Mutations in a minibinder against a YlxR domain-containing protein

The site on this YlxR domain-containing protein from Mycoplasmatota posed a mixed chemical problem. It was crowded with positively charged lysines and arginines, yet it also exposed strand backbone and nonpolar side chains, so a binder had to accommodate charge, hydrogen bonding and hydrophobic surface together. All structures were predicted, and every statement about binding came from them rather than from measurement.

Target sequence: MTLKMKSDKKNEGFSRKCIATGLIVPENQMLRFDYNKNENLIKLDVNRELKGRGAYFIATEENWNTVVRKKCLNKTFRTAVPKEVYERIEAELKEGKWLKRID

Starting 92-residue minibinder: SPALIYDGVTYPLSRQEYDFLASMIDIFDNASNYSEDELASKVKKLMKENRSLIPPEYTEEDVADDLTQMTPEDAKLRIVEIYLEGQRKRAQ

In the starting design, the binder's first strand and following loop paired with target M1, L3 and M5, with its first helix packed alongside. Its third helix directed acidic side chains at target R16, K37, R53 and R78, while its fourth helix lay against target M5, S7 and F14. Each variant was made from, and compared with, the best design so far, called the reference. Mutations always refer to the binder.

(1) L77Q replaced a fourth-helix leucine that packed against target M5, S7 and F14. Computed binding was essentially unchanged, and the starting design remained the reference. The glutamine left target M5 but hydrogen-bonded to target S7 and the backbone of target D8. Elsewhere, binder I25 reached target M5, and binder D62 lost its salt bridge with target K37. Gains and losses may have balanced.

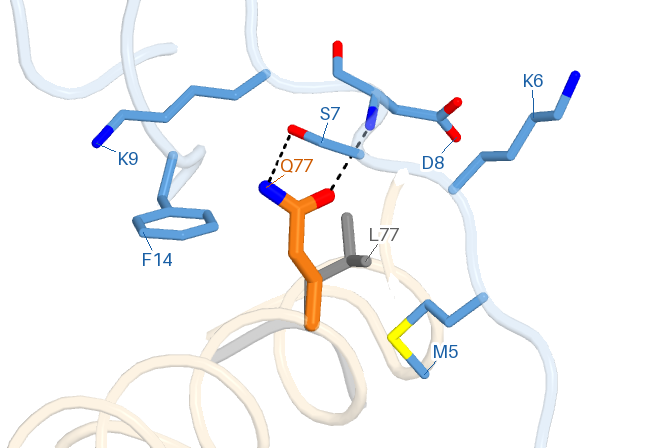
L77Q near target M5, S7, D8 and F14, with the old side chain in gray, the new one in orange and target residues in blue. The close-ups each come from a single predicted structure, whose polar contacts are dashed; the description keeps to bonds found in a majority of the models.

(2) S1N/L21I changed the N-terminal serine, which grazed target M1, and a first-helix leucine that rested on target L3. Predicted affinity held steady, and neither mutation was retained. Both new residues kept the same contacts, as might be expected of a peripheral polar substitution and an exchange between similar nonpolar side chains.

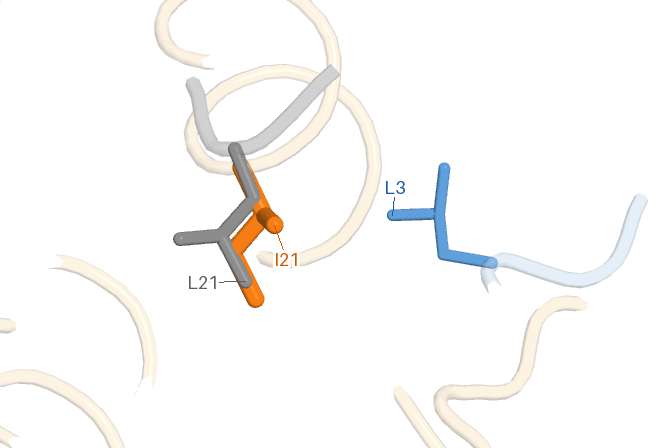
L21I beside target L3.

(3) Q69D/R78Y altered a third-helix glutamine, which lay against target K17 and shared a backbone hydrogen bond with it, and a fourth-helix arginine, which touched target F14 close to the like charge of target R16. Computed binding went up, and this variant became the reference. Binder D69 added a salt bridge with target K17, while binder Y78 stayed on target F14 without the repulsive charge. Binder D66 also gained a salt bridge with target R53, and binder D74 a hydrogen bond to target S15. Both mutations plausibly suited a basic surface, but this variant could not separate their effects.

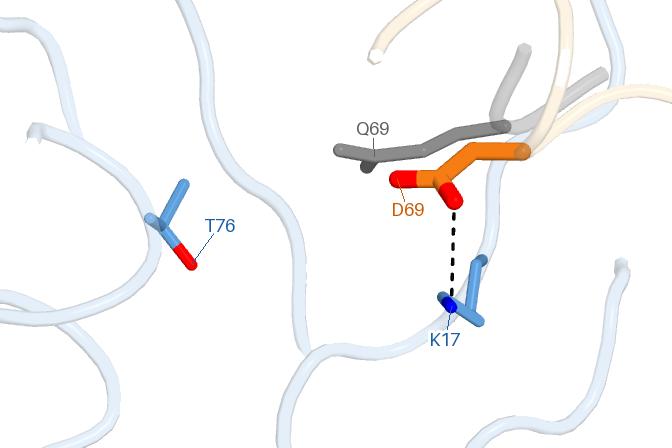
Q69D with target K17 and T76.

(4) L4F enlarged a first-strand residue that contacted target L3. The mutation was predicted to impair binding and was discarded. The phenylalanine touched both target L3 and M5, but binder L21 lost contact with target L3. The ring may have disturbed the fit between the binder's strand, its first helix and the target.

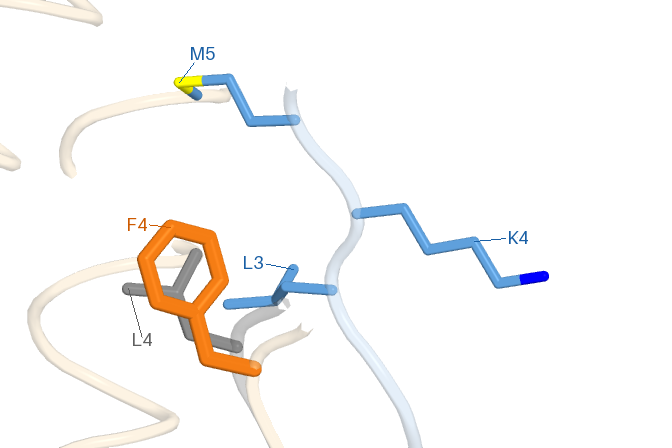
L4F next to target L3, K4 and M5.

(5) L4F/L77Q combined mutations of the leucine on target L3 and the leucine that now lay against target M5, S7 and K9. Predicted affinity fell sharply, and the reference was kept. No binding arrangement could be modelled reliably, so the new contacts were unknown. The drop exceeded that for L4F alone, suggesting that glutamine at position 77 carried a cost in this background.

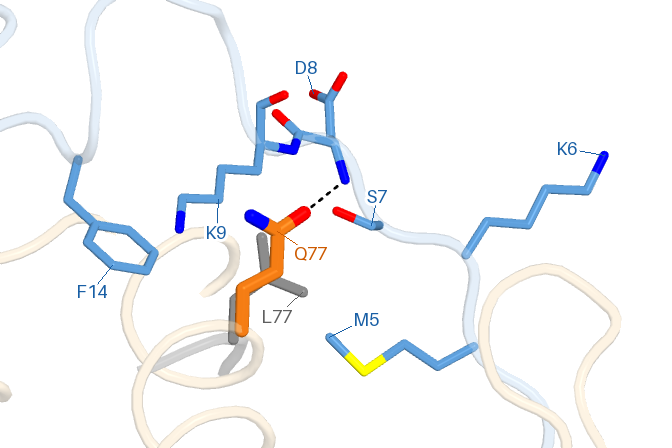
L77Q among target M5, S7, K9 and F14.

(6) D69Q/L77K removed the aspartate paired with target K17 and the leucine on target M5, S7 and K9. Computed binding went down, and the pair was not adopted. Binder Q69 still touched target K17, but without the salt bridge or backbone hydrogen bond. Binder K77 lay against target M5, S7 and F14, and binder K76 also reached target M5. A positive charge near this lysine-rich stretch of the target was probably unfavorable, although either mutation could have contributed.

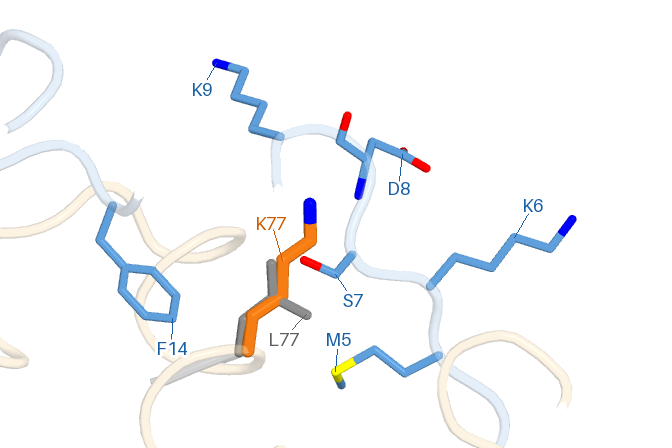
L77K near target M5, S7, K9 and F14.

(7) I5L/D69P changed a strand isoleucine that packed against target T2 and K4 and paired with the backbone of target L3 and M5, together with the aspartate on target K17. Predicted affinity fell, leaving the reference in place. Binder L5 preserved the strand pairing but lost target T2, and binder P69 touched target I24 instead of K17. Binder E61 also separated from target R78, and binder M70 from target R16. Proline lacks a backbone NH and may have distorted this segment, but the weaker strand preference of leucine could also have mattered.

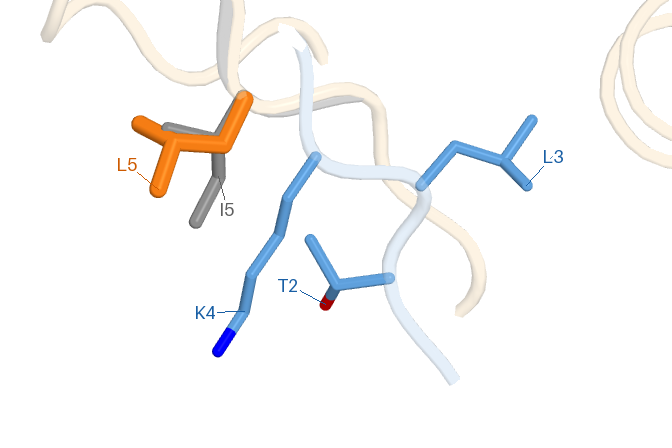
I5L with target T2, L3 and K4, showing the old binder laid onto the new pose.

(8) D69Q alone restored the original glutamine in place of the aspartate that formed a salt bridge with target K17. Computed binding showed no clear change, and the reference retained D69. The glutamine lost the salt bridge but kept the packing and backbone hydrogen bond. The charge pair therefore appeared dispensable, which pointed to R78Y as the main source of the gain in variant 3, and to L77K as the main liability in variant 6.

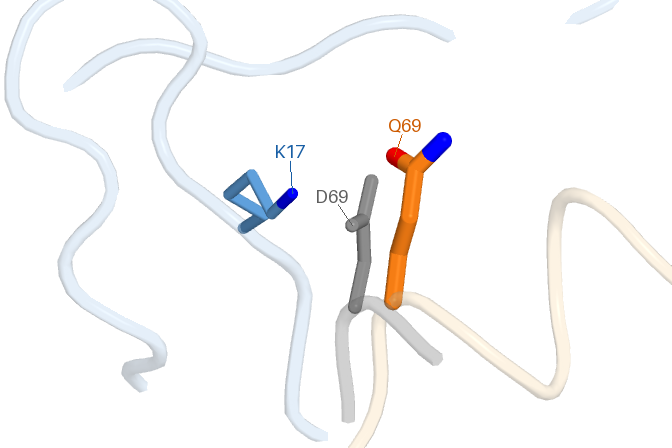
D69Q beside target K17.

(9) D7E/D74L targeted two aspartates. Binder D7, in the loop after the first strand, hydrogen-bonded to the backbone of target M5 and S7. Binder D74, in the fourth helix, touched target F14, formed a salt bridge with target K9 and hydrogen-bonded to target S15. The pair was predicted to impair binding severely and was rejected. The complex could not be modelled with confidence. Leucine could not have reproduced the polar side-chain interactions of D74, a plausible cause, although the longer glutamate at position 7 was not excluded.

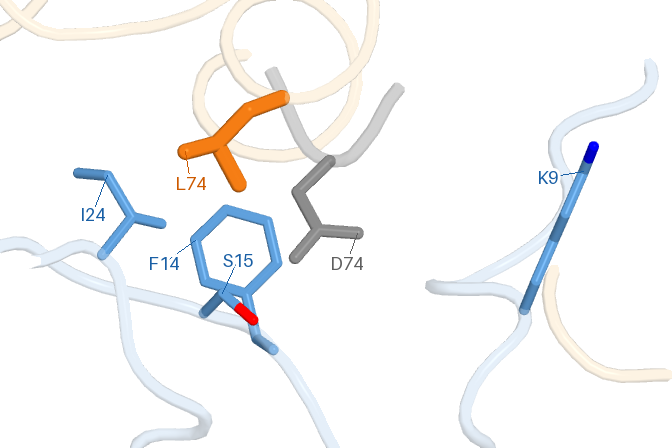
D74L with target K9, F14, S15 and I24.

(10) E81D shortened a fourth-helix glutamate that only brushed target S7 and F14. Computed binding went down, so the glutamate stayed. The aspartate remained in marginal contact with target F14, and so small a difference did not explain the result. Aspartate's lower helix propensity was one possible cause.

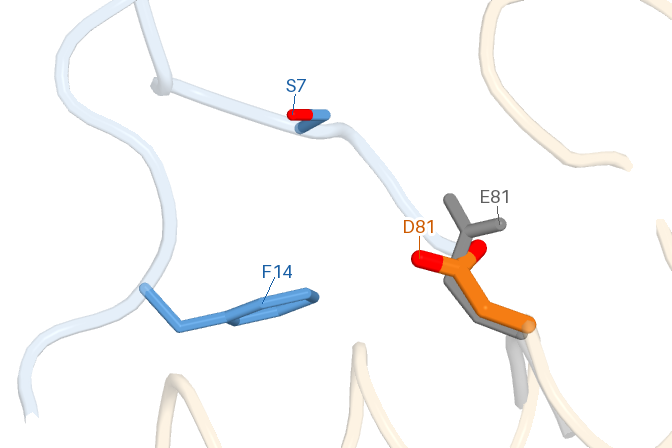
E81D near target S7 and F14.

(11) L77Q was applied alone to the current reference, where the leucine contacted target M5, S7 and K9. Predicted affinity fell steeply, and the mutation was dropped. The glutamine touched target M5 and F14 but made neither of the hydrogen bonds seen in variant 1. Binder E61 lost its salt bridge with target R78, and binder D74 its hydrogen bond to target S15. A polar residue here seemed tolerable only when it found hydrogen-bond partners, and the same mutation had fared very differently in two backgrounds.

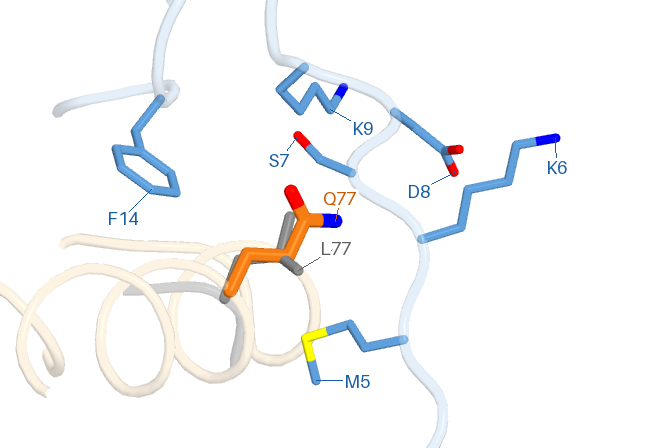
L77Q with target M5, S7, K9 and F14.

(12) T71F replaced a threonine in the loop between the third and fourth helices that made only glancing contact with target S15 and I24. Computed binding went up substantially, and the variant became the new reference. The phenylalanine packed against both residues and formed a backbone hydrogen bond with target S15, while binder D7 gained a salt bridge with target K10. The ring probably covered nonpolar surface on target I24 that threonine was too small to bury, and may have steadied the loop.

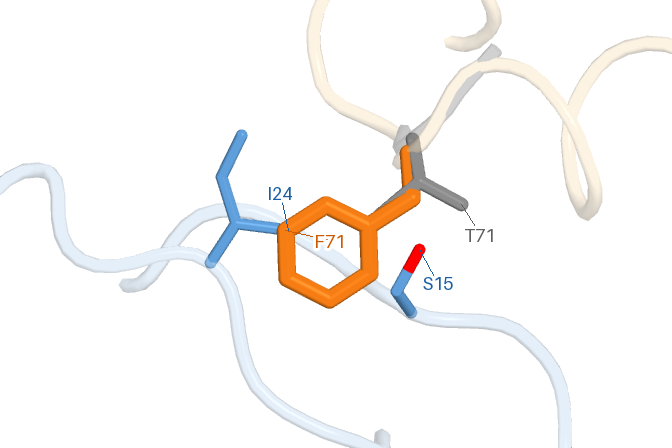
T71F against target S15 and I24.

(13) D62S removed a third-helix aspartate that formed salt bridges with target K37, R53 and R78. A large fall in predicted affinity followed, and D62 was kept. The variant had no dependable modelled position on the target. A short, neutral serine was presumably unable to offset this cluster of positive charges.

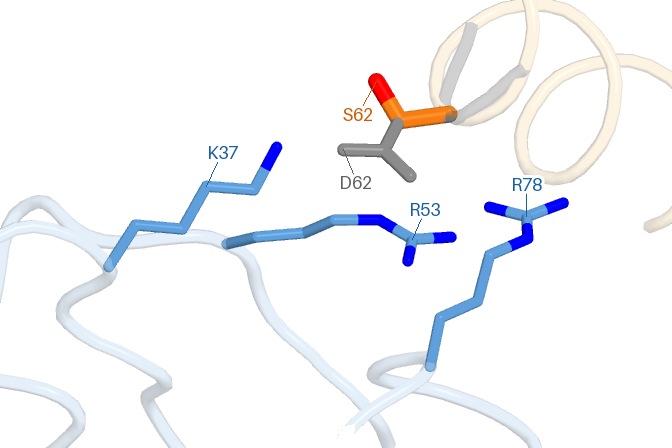
D62S with target K37, R53 and R78, showing the variant laid onto the earlier design's pose.

(14) E36Q neutralized a second-helix glutamate at the fringe of the interface, just within reach of target K17. Computed binding stayed about level, and the reference was unchanged. The glutamine made no persistent contact with the target. The salt bridge between binder D7 and target K10 also disappeared, suggesting that neither interaction contributed much.

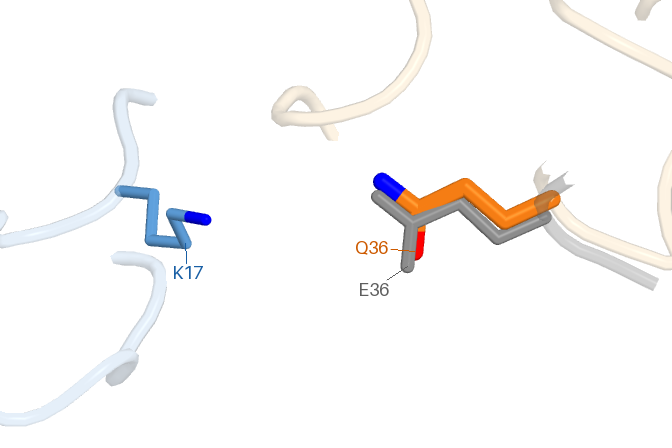
E36Q near target K17.

(15) D7Y replaced the loop aspartate that bonded to the backbone of target M5 and S7 and paired with target K10. Predicted affinity fell, and the mutation was not carried forward. The tyrosine kept those hydrogen bonds and packed against target K6, S7 and K10, but gave up the salt bridge. Binder L77 gained contact with target K6, whereas binder Y6 lost target S7 and binder V80 lost target M5. Given variant 14, disturbed packing around the bulky ring seemed a likelier cause than the missing salt bridge alone.

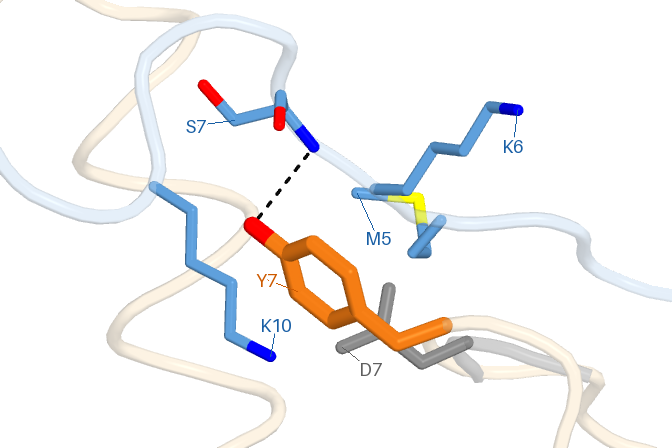
D7Y with target M5, K6, S7 and K10.

(16) D69Y/L77I changed the aspartate on target K17 and the leucine on target M5 and S7. Computed binding went down markedly, and the reference stood. No trustworthy complex was obtained from which to read contacts. Tyrosine may have been too large at position 69, or the beta-branched isoleucine may have fitted the helix poorly, but neither mutation was tested alone.

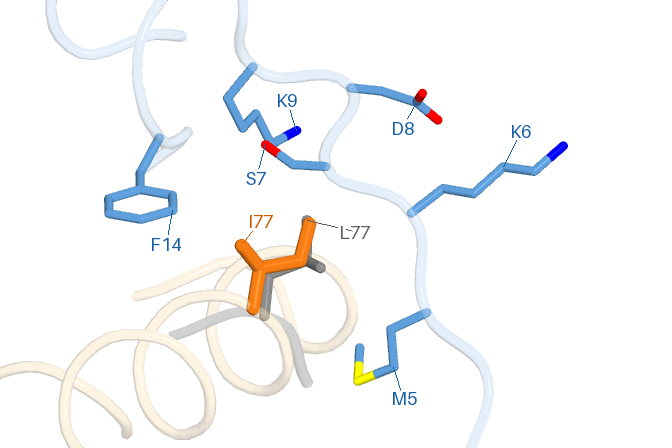
L77I near target M5, S7 and F14.

(17) E61D shortened a third-helix glutamate that now scarcely reached target R78. Predicted affinity neither rose nor fell appreciably, and E61 was retained. The aspartate packed against target R78 and preserved the negative charge, so either acid appeared adequate at this edge of the site.

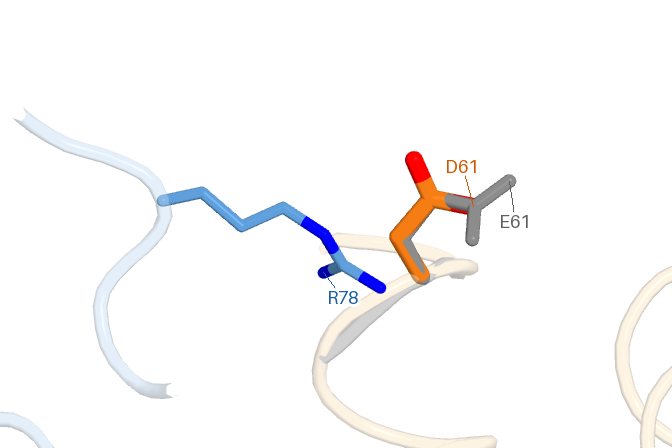
E61D beside target R78.

The best design overall was variant 12, which carried Q69D/T71F/R78Y. Its computed binding was far above that of the starting design, and its interface was predicted with confidence.

Final sequence: SPALIYDGVTYPLSRQEYDFLASMIDIFDNASNYSEDELASKVKKLMKENRSLIPPEYTEEDVADDLTDMFPEDAKLYIVEIYLEGQRKRAQ

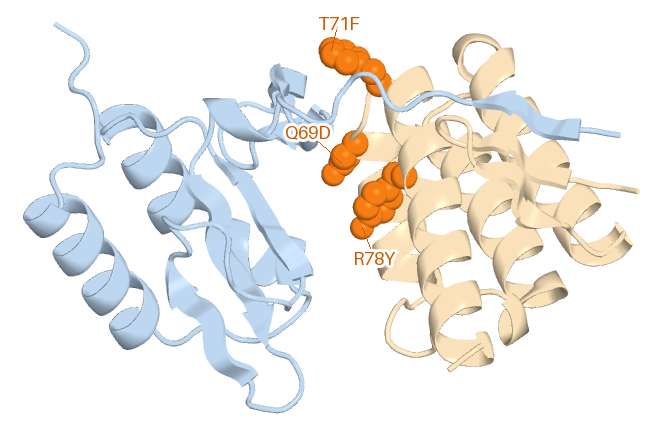
The whole final complex, with the target in pale blue, the binder in pale orange and side chains that differ from the start as orange spheres.

The predictions favored a binder that paired residues 3 to 7 with the backbone of target M1 to S7 and surrounded target L3 and M5 with nonpolar side chains, including leucine at positions 4 and 77. They favored an acid at position 62, facing target K37, R53 and R78, with binder D65 and D66 alongside. An aromatic ring at position 71, against target S15 and I24, gave the largest gain. Neutral tyrosine appeared preferable to arginine at position 78, beside target F14 and R16. Aspartate at 74 supplied hydrogen bonds to target S15, although its contribution was not isolated. Position 69 accepted aspartate or glutamine, each with a backbone bond to target K17, and positions 36 and 61 tolerated conservative changes.

The predictions argued against aromatic bulk at positions 4 and 7, neutral serine at 62, a shorter acid at 81 and, in the improved background, polar or positive residues at 77. Proline and tyrosine at 69 remained suspect, having been tried only alongside other mutations.